# Mutating an antibody Fv against UPF0337 protein BP1738

The target was BP1738, a small protein of the UPF0337 family. The antibody Fv was modelled against a site made up of helices and their adjoining loops.

Target sequence: MNNDIVAGKWKQLTGKAKAAWGELTDDELTRTEGNAERLAGLIQERYGKTKEQAQREVREFFDRNP

Starting Fv: VH: QVQLQESGPGLVKPSQTLSLTCSFSGFSLSTDYHLVGWIRQPSGKGLEWLAHILSMGFTNYNPSLKSRLTISKDTSKNQVSLKITSVTAADTAVYFCAHAKGFTLRFDYWGQGTLVTVSS VL: DIQMTQSTSSLSASVGDRVTITCRASQSIKKLLNWYQQKPGKAVKLLIYYASKLQSGVPSRFSGSGSGTDYTLTISSLQQEDFATYFCQQAYGNSGTFGQGTKLEIK

Predicted complex (target, then binder):
């Protein structure tokens, strides 16, 4: 629950996600559906980060956007 | 506008702990997504990333130096600090702090740097 | 860790020249490559990010290109103020590795 949000709320947050990870596209973000594990996977793929680092960034993102 | 300034001891004896402070303005670690990093440059050599800290306090360290490094923040003072334990002459360098937006390593603003010399 | 190589440590050039500086990564970094300018006594300045995007306030004579492992910084008509050391830096991964730098000197 804390790491996942409903689809309507995610649409409102994709602009903030692009501010946090500037090279992610709207299509990529939409496909994650606000799922924390999918977003972390996208960050690992696009930014070459470890799973641990991607999970930390995702936690910080959602903690600032409850 | 974002500004950063490093301060440090200038001279440190071998085996001691080097402590550095980055004071900044134009952003806060309590708002938006910010990252502050430390980079050093030995005389006549290249840039070496040391560590960074995210707005929420999560840290990353250069793996070759991780056992000797500690980065921390004081959000209310707009400061980030770096400690390096057990210093040697190899730690003599100009030390920079730098800002990045988001969770990226795109260092858009840098301090002027502070020279630290490790000498007996 | 990702190694960044700038094969040329210094270049000599004249005002008005077109200058190209190269940078190679030890693996693909998917355009997560930044360029910085360093002058003595001045703060380091970000020039280019994401291989080709110009940082705000940077003159348009600076441009970047590349993908995969090979990247270039180009200055289309060198100005007196452009004599400096230029560093590439990868932003693909947990630690941002820098190239060793290329010093651009007056011929």

All structures and effects here were computed: each verdict came from a predicted interface, with no assay behind it.

HC and LC mark the antibody's heavy and light chains, and residues without a chain label belong to the target. Numbering is sequential along each chain. Each variant was built on the running best, initially the starting Fv, and compared with it. Mutations were carried forward only where stated.

## HC F58R + LC L32F + LC Y92M

The modelled interface deteriorated with this combination. HC Phe58 had packed against Arg56; HC Arg58 formed salt bridges with Glu57 and Glu60 but brought its positive charge close to Arg56. LC Phe32 added Glu23 and Arg46 to the leucine's Tyr47 contact, while LC Met92 kept the tyrosine's partners. Repulsion may have outweighed the gains, although no mutation was tested alone.

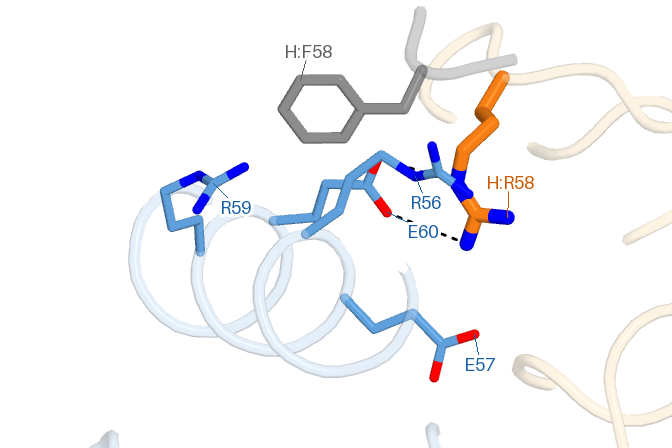
HC F58R is shown with the old side chain gray, the new one orange, and target Arg56, Glu57, Arg59 and Glu60 blue. These views use one predicted model apiece and draw its polar contacts as dashes; a bond that most other predictions lack is treated as absent in the text.

## LC N94D

LC N94D was predicted to be harmless. The aspartate still lay against Gln53 and added a hydrogen bond to Thr50, without apparent benefit.

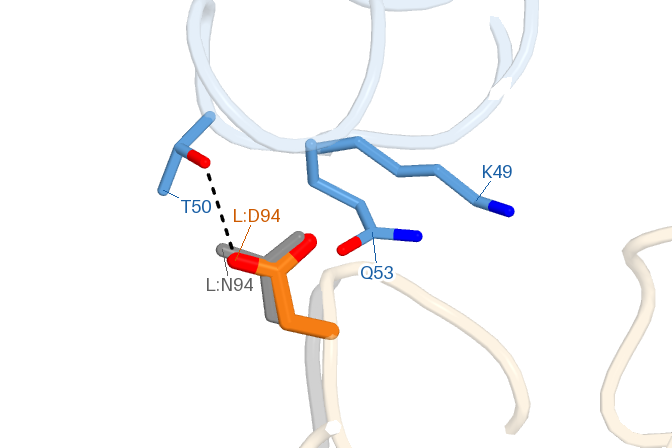
LC N94D is shown with target Lys49, Thr50 and Gln53.

## HC Y33F + HC N60D

The calculation was indifferent to this pair. Without its hydroxyl, the HC 33 ring lost a hydrogen bond to Asn65 but stayed against Ala20, Phe61 and Arg64 and reached Glu60. HC Asp60 traded a hydrogen bond to Gln53 for a salt bridge with Arg56, while LC Asn94 picked up a bond to Gln53. These exchanges may have balanced out.

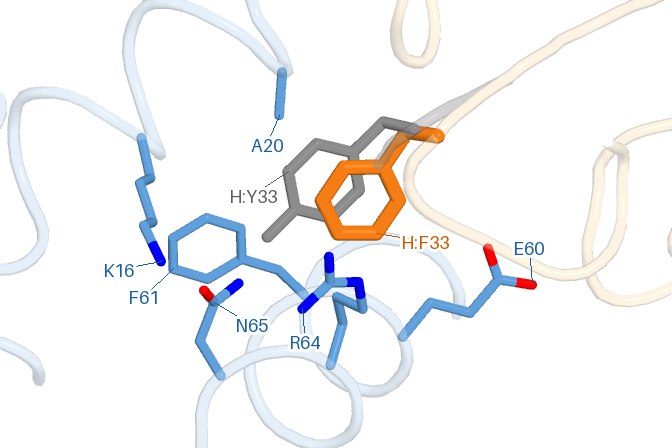
HC Y33F appears among target Ala20, Phe61, Arg64 and Asn65.

## HC Y33R + LC Y49K + LC G93Q

Together these were computed to be neutral. HC Arg33 kept only Phe61 of the tyrosine's partners, and framework LC Lys49 made no lasting contact. LC Gln93 lost the glycine's backbone bond to Tyr47 and rested on Gly48. HC backbone bonds to Arg64 and Lys49 also disappeared, but new contacts perhaps compensated: HC Arg106 met Glu23, LC Tyr92 bonded to Gly48, and LC Asn94 to Lys49.

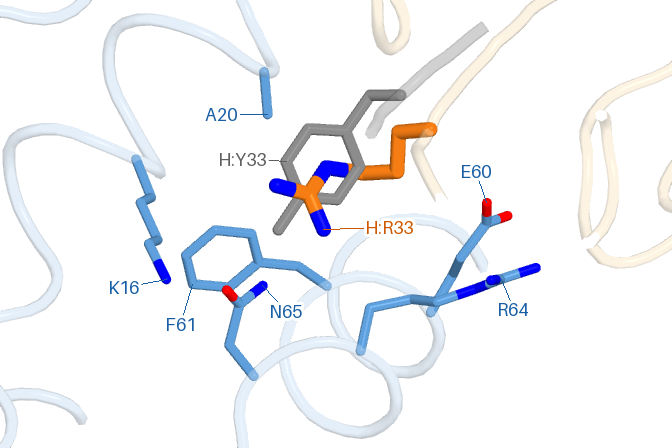
HC Y33R is drawn beside target Ala20, Phe61, Arg64 and Asn65.

## HC M56H + HC N60Y + HC G102V

This variant was predicted to diminish binding. HC His56 lay against Glu60 and Arg64 but lacked the methionine's backbone hydrogen bond to Glu60. HC Tyr60 replaced a hydrogen bond to Gln53 with packing, and HC Val102 only grazed Ala20. The lost bonds are a plausible cause, though the effects cannot be separated.

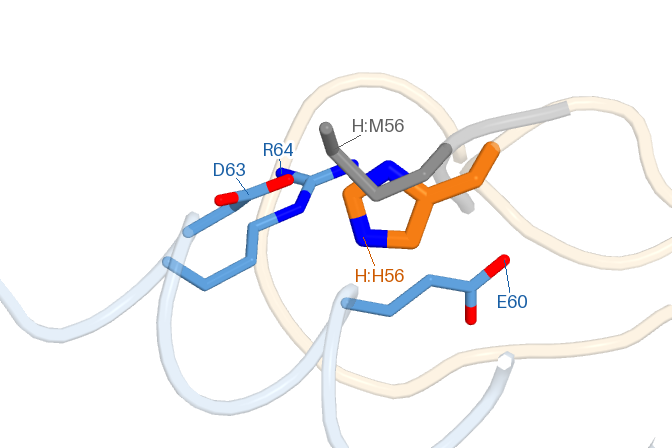
HC M56H is shown with target Glu60, Asp63 and Arg64.

## HC F103L + LC G93Y

The modelled interface held level. In CDR-H3, HC Leu103 preserved the backbone bonds to Ala20 and Lys49 and the packing against Ala20, Trp21 and Glu57, losing only Glu60. An aromatic ring therefore seemed dispensable there. LC Tyr93 gave up the backbone bond to Tyr47 and LC Asn94 left Gln53, while HC Thr104 gained contact with Tyr47.

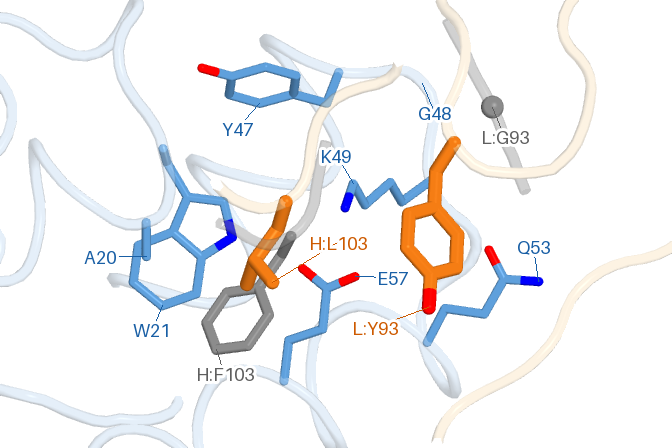
HC F103L + LC G93Y appear with target Ala20, Trp21, Tyr47, Lys49 and Glu57.

## HC S30T

HC S30T made no appreciable difference to the prediction. The serine's backbone had hydrogen-bonded to Arg64, whereas threonine scarcely reached it, suggesting that this bond mattered little.

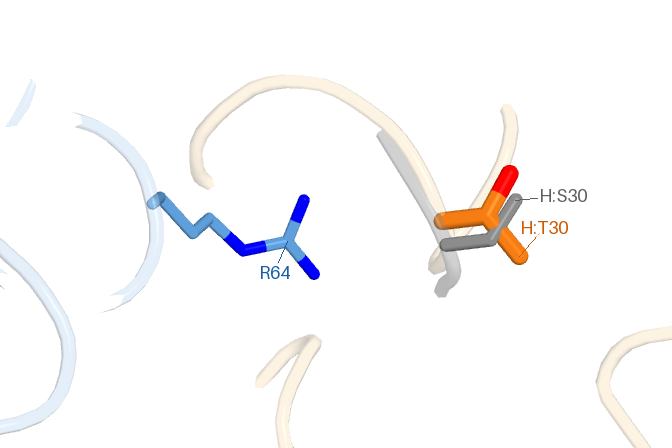
HC S30T is drawn beside target Arg64.

## HC D32G + HC F58I

The calculation favored this pair, and the variant became the running best. Where phenylalanine had met only Arg56, HC Ile58 packed across Arg56, Glu57 and Glu60. A branched aliphatic group may fit well against the carbon stems of these charged side chains. HC Gly32 retained the aspartate's backbone bond to Arg64, while HC Tyr33 exchanged its Arg64 contact for Ala19. Either mutation could have supplied the gain.

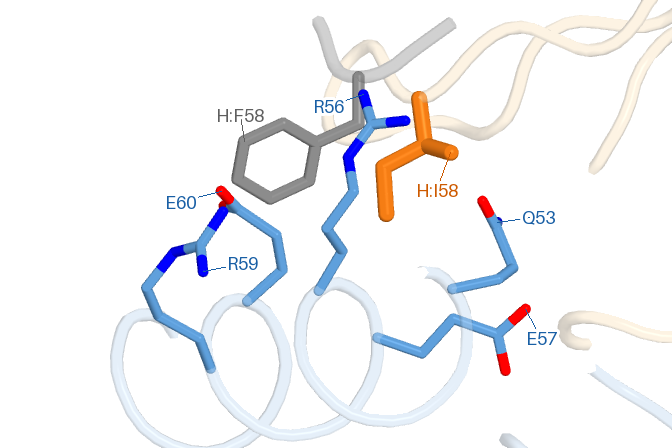
HC F58I is shown with target Arg56, Glu57 and Glu60.

## HC S30G

Glycine at HC 30 was computed to be harmless. It lost the backbone bond to Arg64 and had no persistent partner, again suggesting an expendable contact.

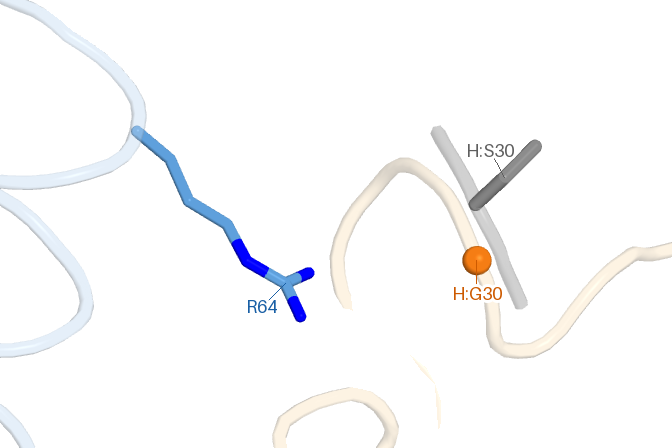
HC S30G appears with target Arg64.

## HC S30Y + HC M56G + HC T104I

The modelled interface improved, and all three mutations were carried forward. HC Ile104 packed against Trp21 as well as the threonine's partner Tyr47, a reasonable setting for a more hydrophobic side chain. HC Gly56 exchanged the methionine's packing on Glu60 and Arg64 for a backbone bond to Glu60, and HC Tyr30 kept the backbone bond to Arg64.

Nearby, HC Leu54 reached Glu60, and HC Tyr33 left Ala19, regained Arg64 and bonded to the Phe61 backbone. The credit belongs to the set as a whole.

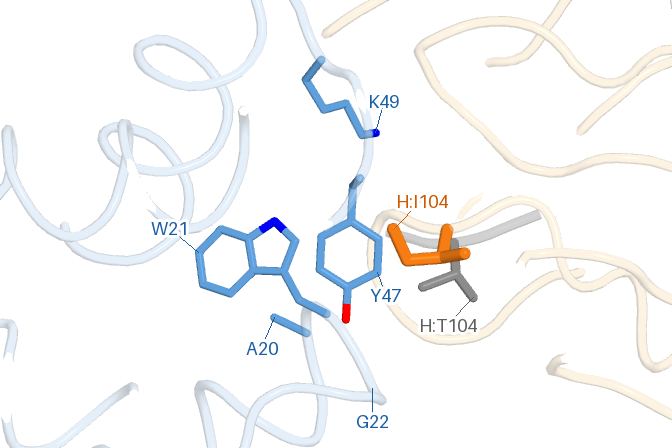
HC T104I is drawn among target Ala20, Trp21, Tyr47 and Lys49.

## LC L32N

LC L32N was neither favored nor disfavored. The leucine's packing on Tyr47 gave way to a hydrogen bond with the Arg46 backbone. HC Tyr33 lost its Phe61 bond and Arg64 packing, and HC Phe103 lost contact with Phe61. The contacts do not clearly explain why this cost so little.

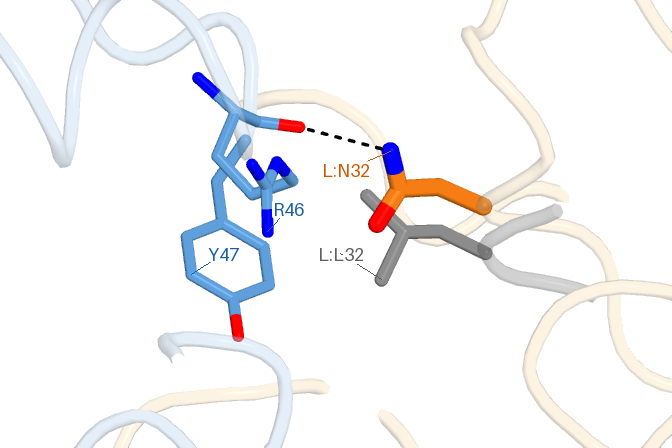
LC L32N is shown beside target Arg46 and Tyr47.

## HC T31A

The prediction was essentially unchanged by HC T31A. Threonine and alanine both merely brushed Arg64, so there was probably little to lose.

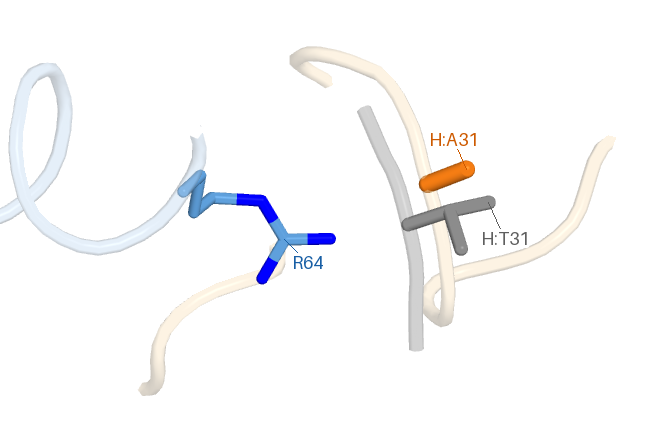
HC T31A appears beside target Arg64.

## HC Y30S + HC I58L + HC T59K

These mutations were predicted to be harmless together. Restoring HC Ser30 preserved the backbone bond to Arg64, which argued against a special role for the tyrosine. HC Leu58 still covered Arg56 and Glu57, touching Gln53 instead of Glu60. HC Lys59, like the threonine, stayed at the fringe of Arg56.

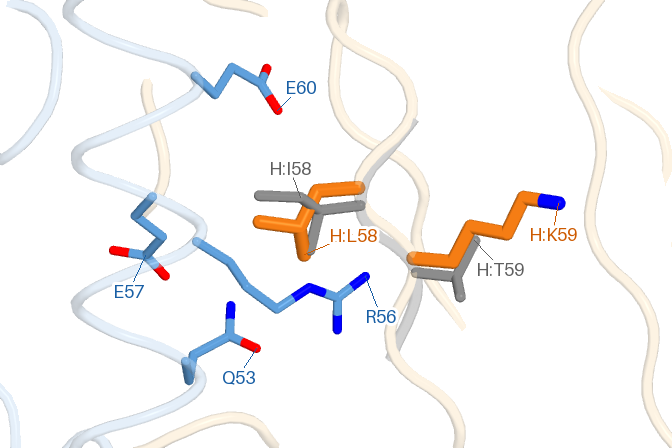
HC I58L + HC T59K are shown with target Gln53, Arg56, Glu57 and Glu60.

## HC G56H + HC G102S + HC I104Y

This set was computed to be strongly unfavorable. HC His56 touched Glu60 but lost the backbone bond to it, HC Tyr104 kept Tyr47 but lost Trp21, and HC Ser102 remained marginal. The hydrogen bonds from HC Leu29 to Arg64 and HC Tyr33 to Phe61 also went, as did HC Leu54's packing on Glu60. The larger side chains may have displaced neighboring loops.

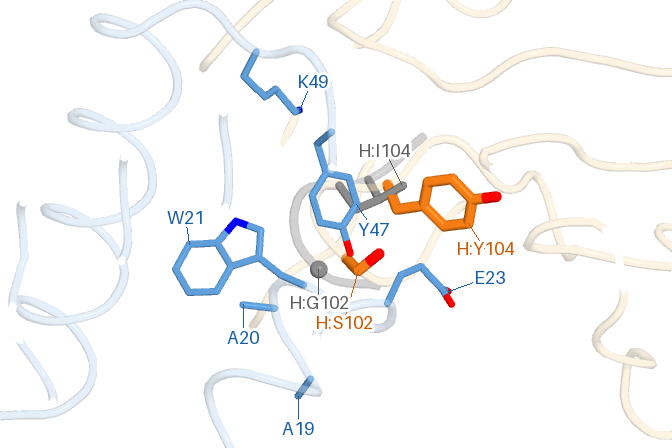
HC I104Y + HC G102S are drawn with target Ala19, Ala20, Trp21 and Tyr47.

## HC L54S

HC L54S was predicted to boost binding and joined the running best. Leucine had simply rested against Glu60, whereas serine hydrogen-bonded to it. A small hydroxyl-bearing residue probably suited the carboxylate better, enough to outweigh HC Phe103's lost contact with Phe61. Here the gain could be assigned to one mutation.

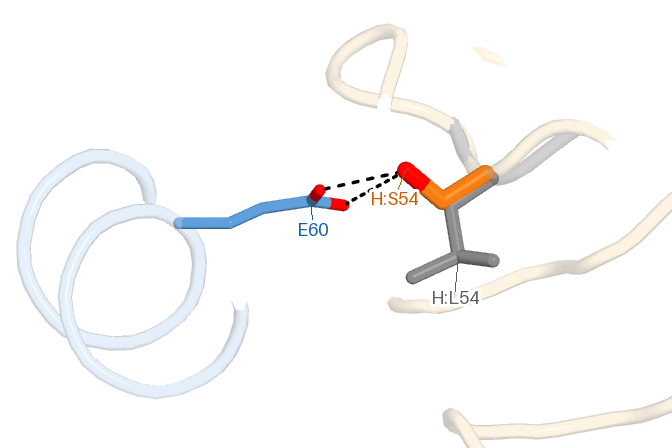
HC L54S is shown with target Glu60.

## HC F103K + LC Y50D + LC Y92D

The calculation heavily disfavored this variant. The Fv could not be placed reliably, so its new contacts are unknown. Previously HC Phe103 had packed against Ala20, Trp21, Glu57 and Glu60, LC Tyr50 against Glu23, and LC Tyr92 against Tyr47 and Gly48. Swapping these rings for charges plausibly removed packing and put an acid near Glu23.

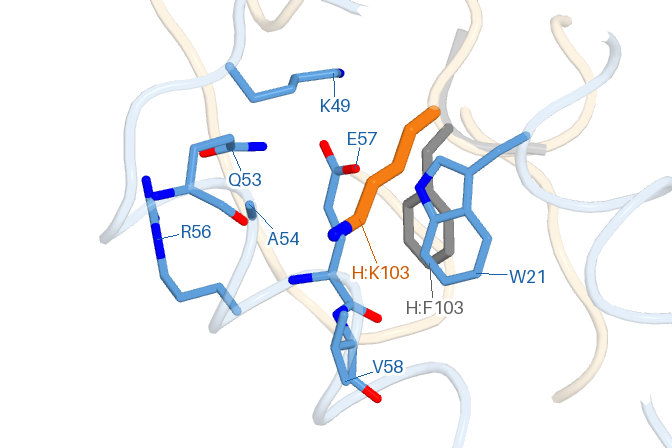
HC F103K, laid onto the earlier design's pose, appears with target Trp21, Lys49 and Glu57.

## The resulting Fv

The overall best carried HC S30Y + D32G + L54S + M56G + F58I + T104I, with LC unchanged. Its interface was confidently modelled and computed to be far more favorable than the starting one.

Final Fv: VH: QVQLQESGPGLVKPSQTLSLTCSFSGFSLYTGYHLVGWIRQPSGKGLEWLAHISSGGITNYNPSLKSRLTISKDTSKNQVSLKITSVTAADTAVYFCAHAKGFILRFDYWGQGTLVTVSS VL: DIQMTQSTSSLSASVGDRVTITCRASQSIKKLLNWYQQKPGKAVKLLIYYASKLQSGVPSRFSGSGSGTDYTLTISSLQQEDFATYFCQQAYGNSGTFGQGTKLEIK

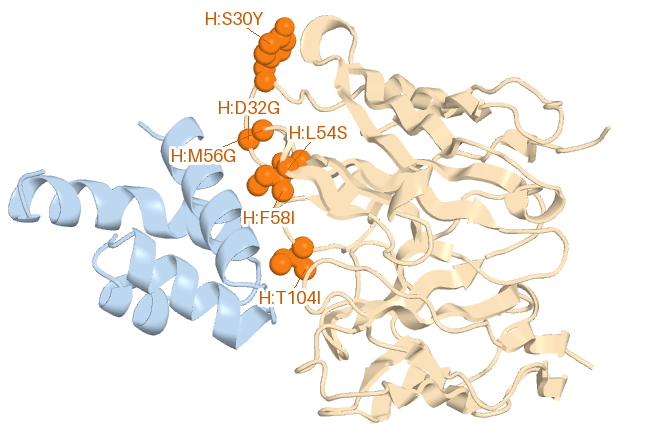
The final complex is shown with the target pale blue, the Fv pale orange and the mutated side chains as orange spheres.

## What BP1738 wants from a binder

The predictions favor hydrophobic side chains over Ala20, Trp21 and Tyr47: phenylalanine or leucine at HC 103 and isoleucine at HC 104. LC Leu32 and LC Tyr92 add cover around Tyr47, while LC Tyr50 and a salt bridge from LC Lys53 engage Glu23.

Along the charged helix, they favor serine at HC 54 and glycine at HC 56, both bonding to Glu60, with isoleucine or leucine at HC 58 across Arg56 and Glu57. Of these preferences, only the serine was tested alone. CDR-H1 holds Arg64 largely through its backbone, with HC Tyr33 against Phe61, and tolerates varied side chains at HC 30, 31 and 33.

The changes to avoid, all seen only in combinations, are arginine at HC 58, histidine at HC 56, tyrosine at HC 104, replacement of HC Gly102, and charges in place of the rings at HC 103, LC 50 and LC 92.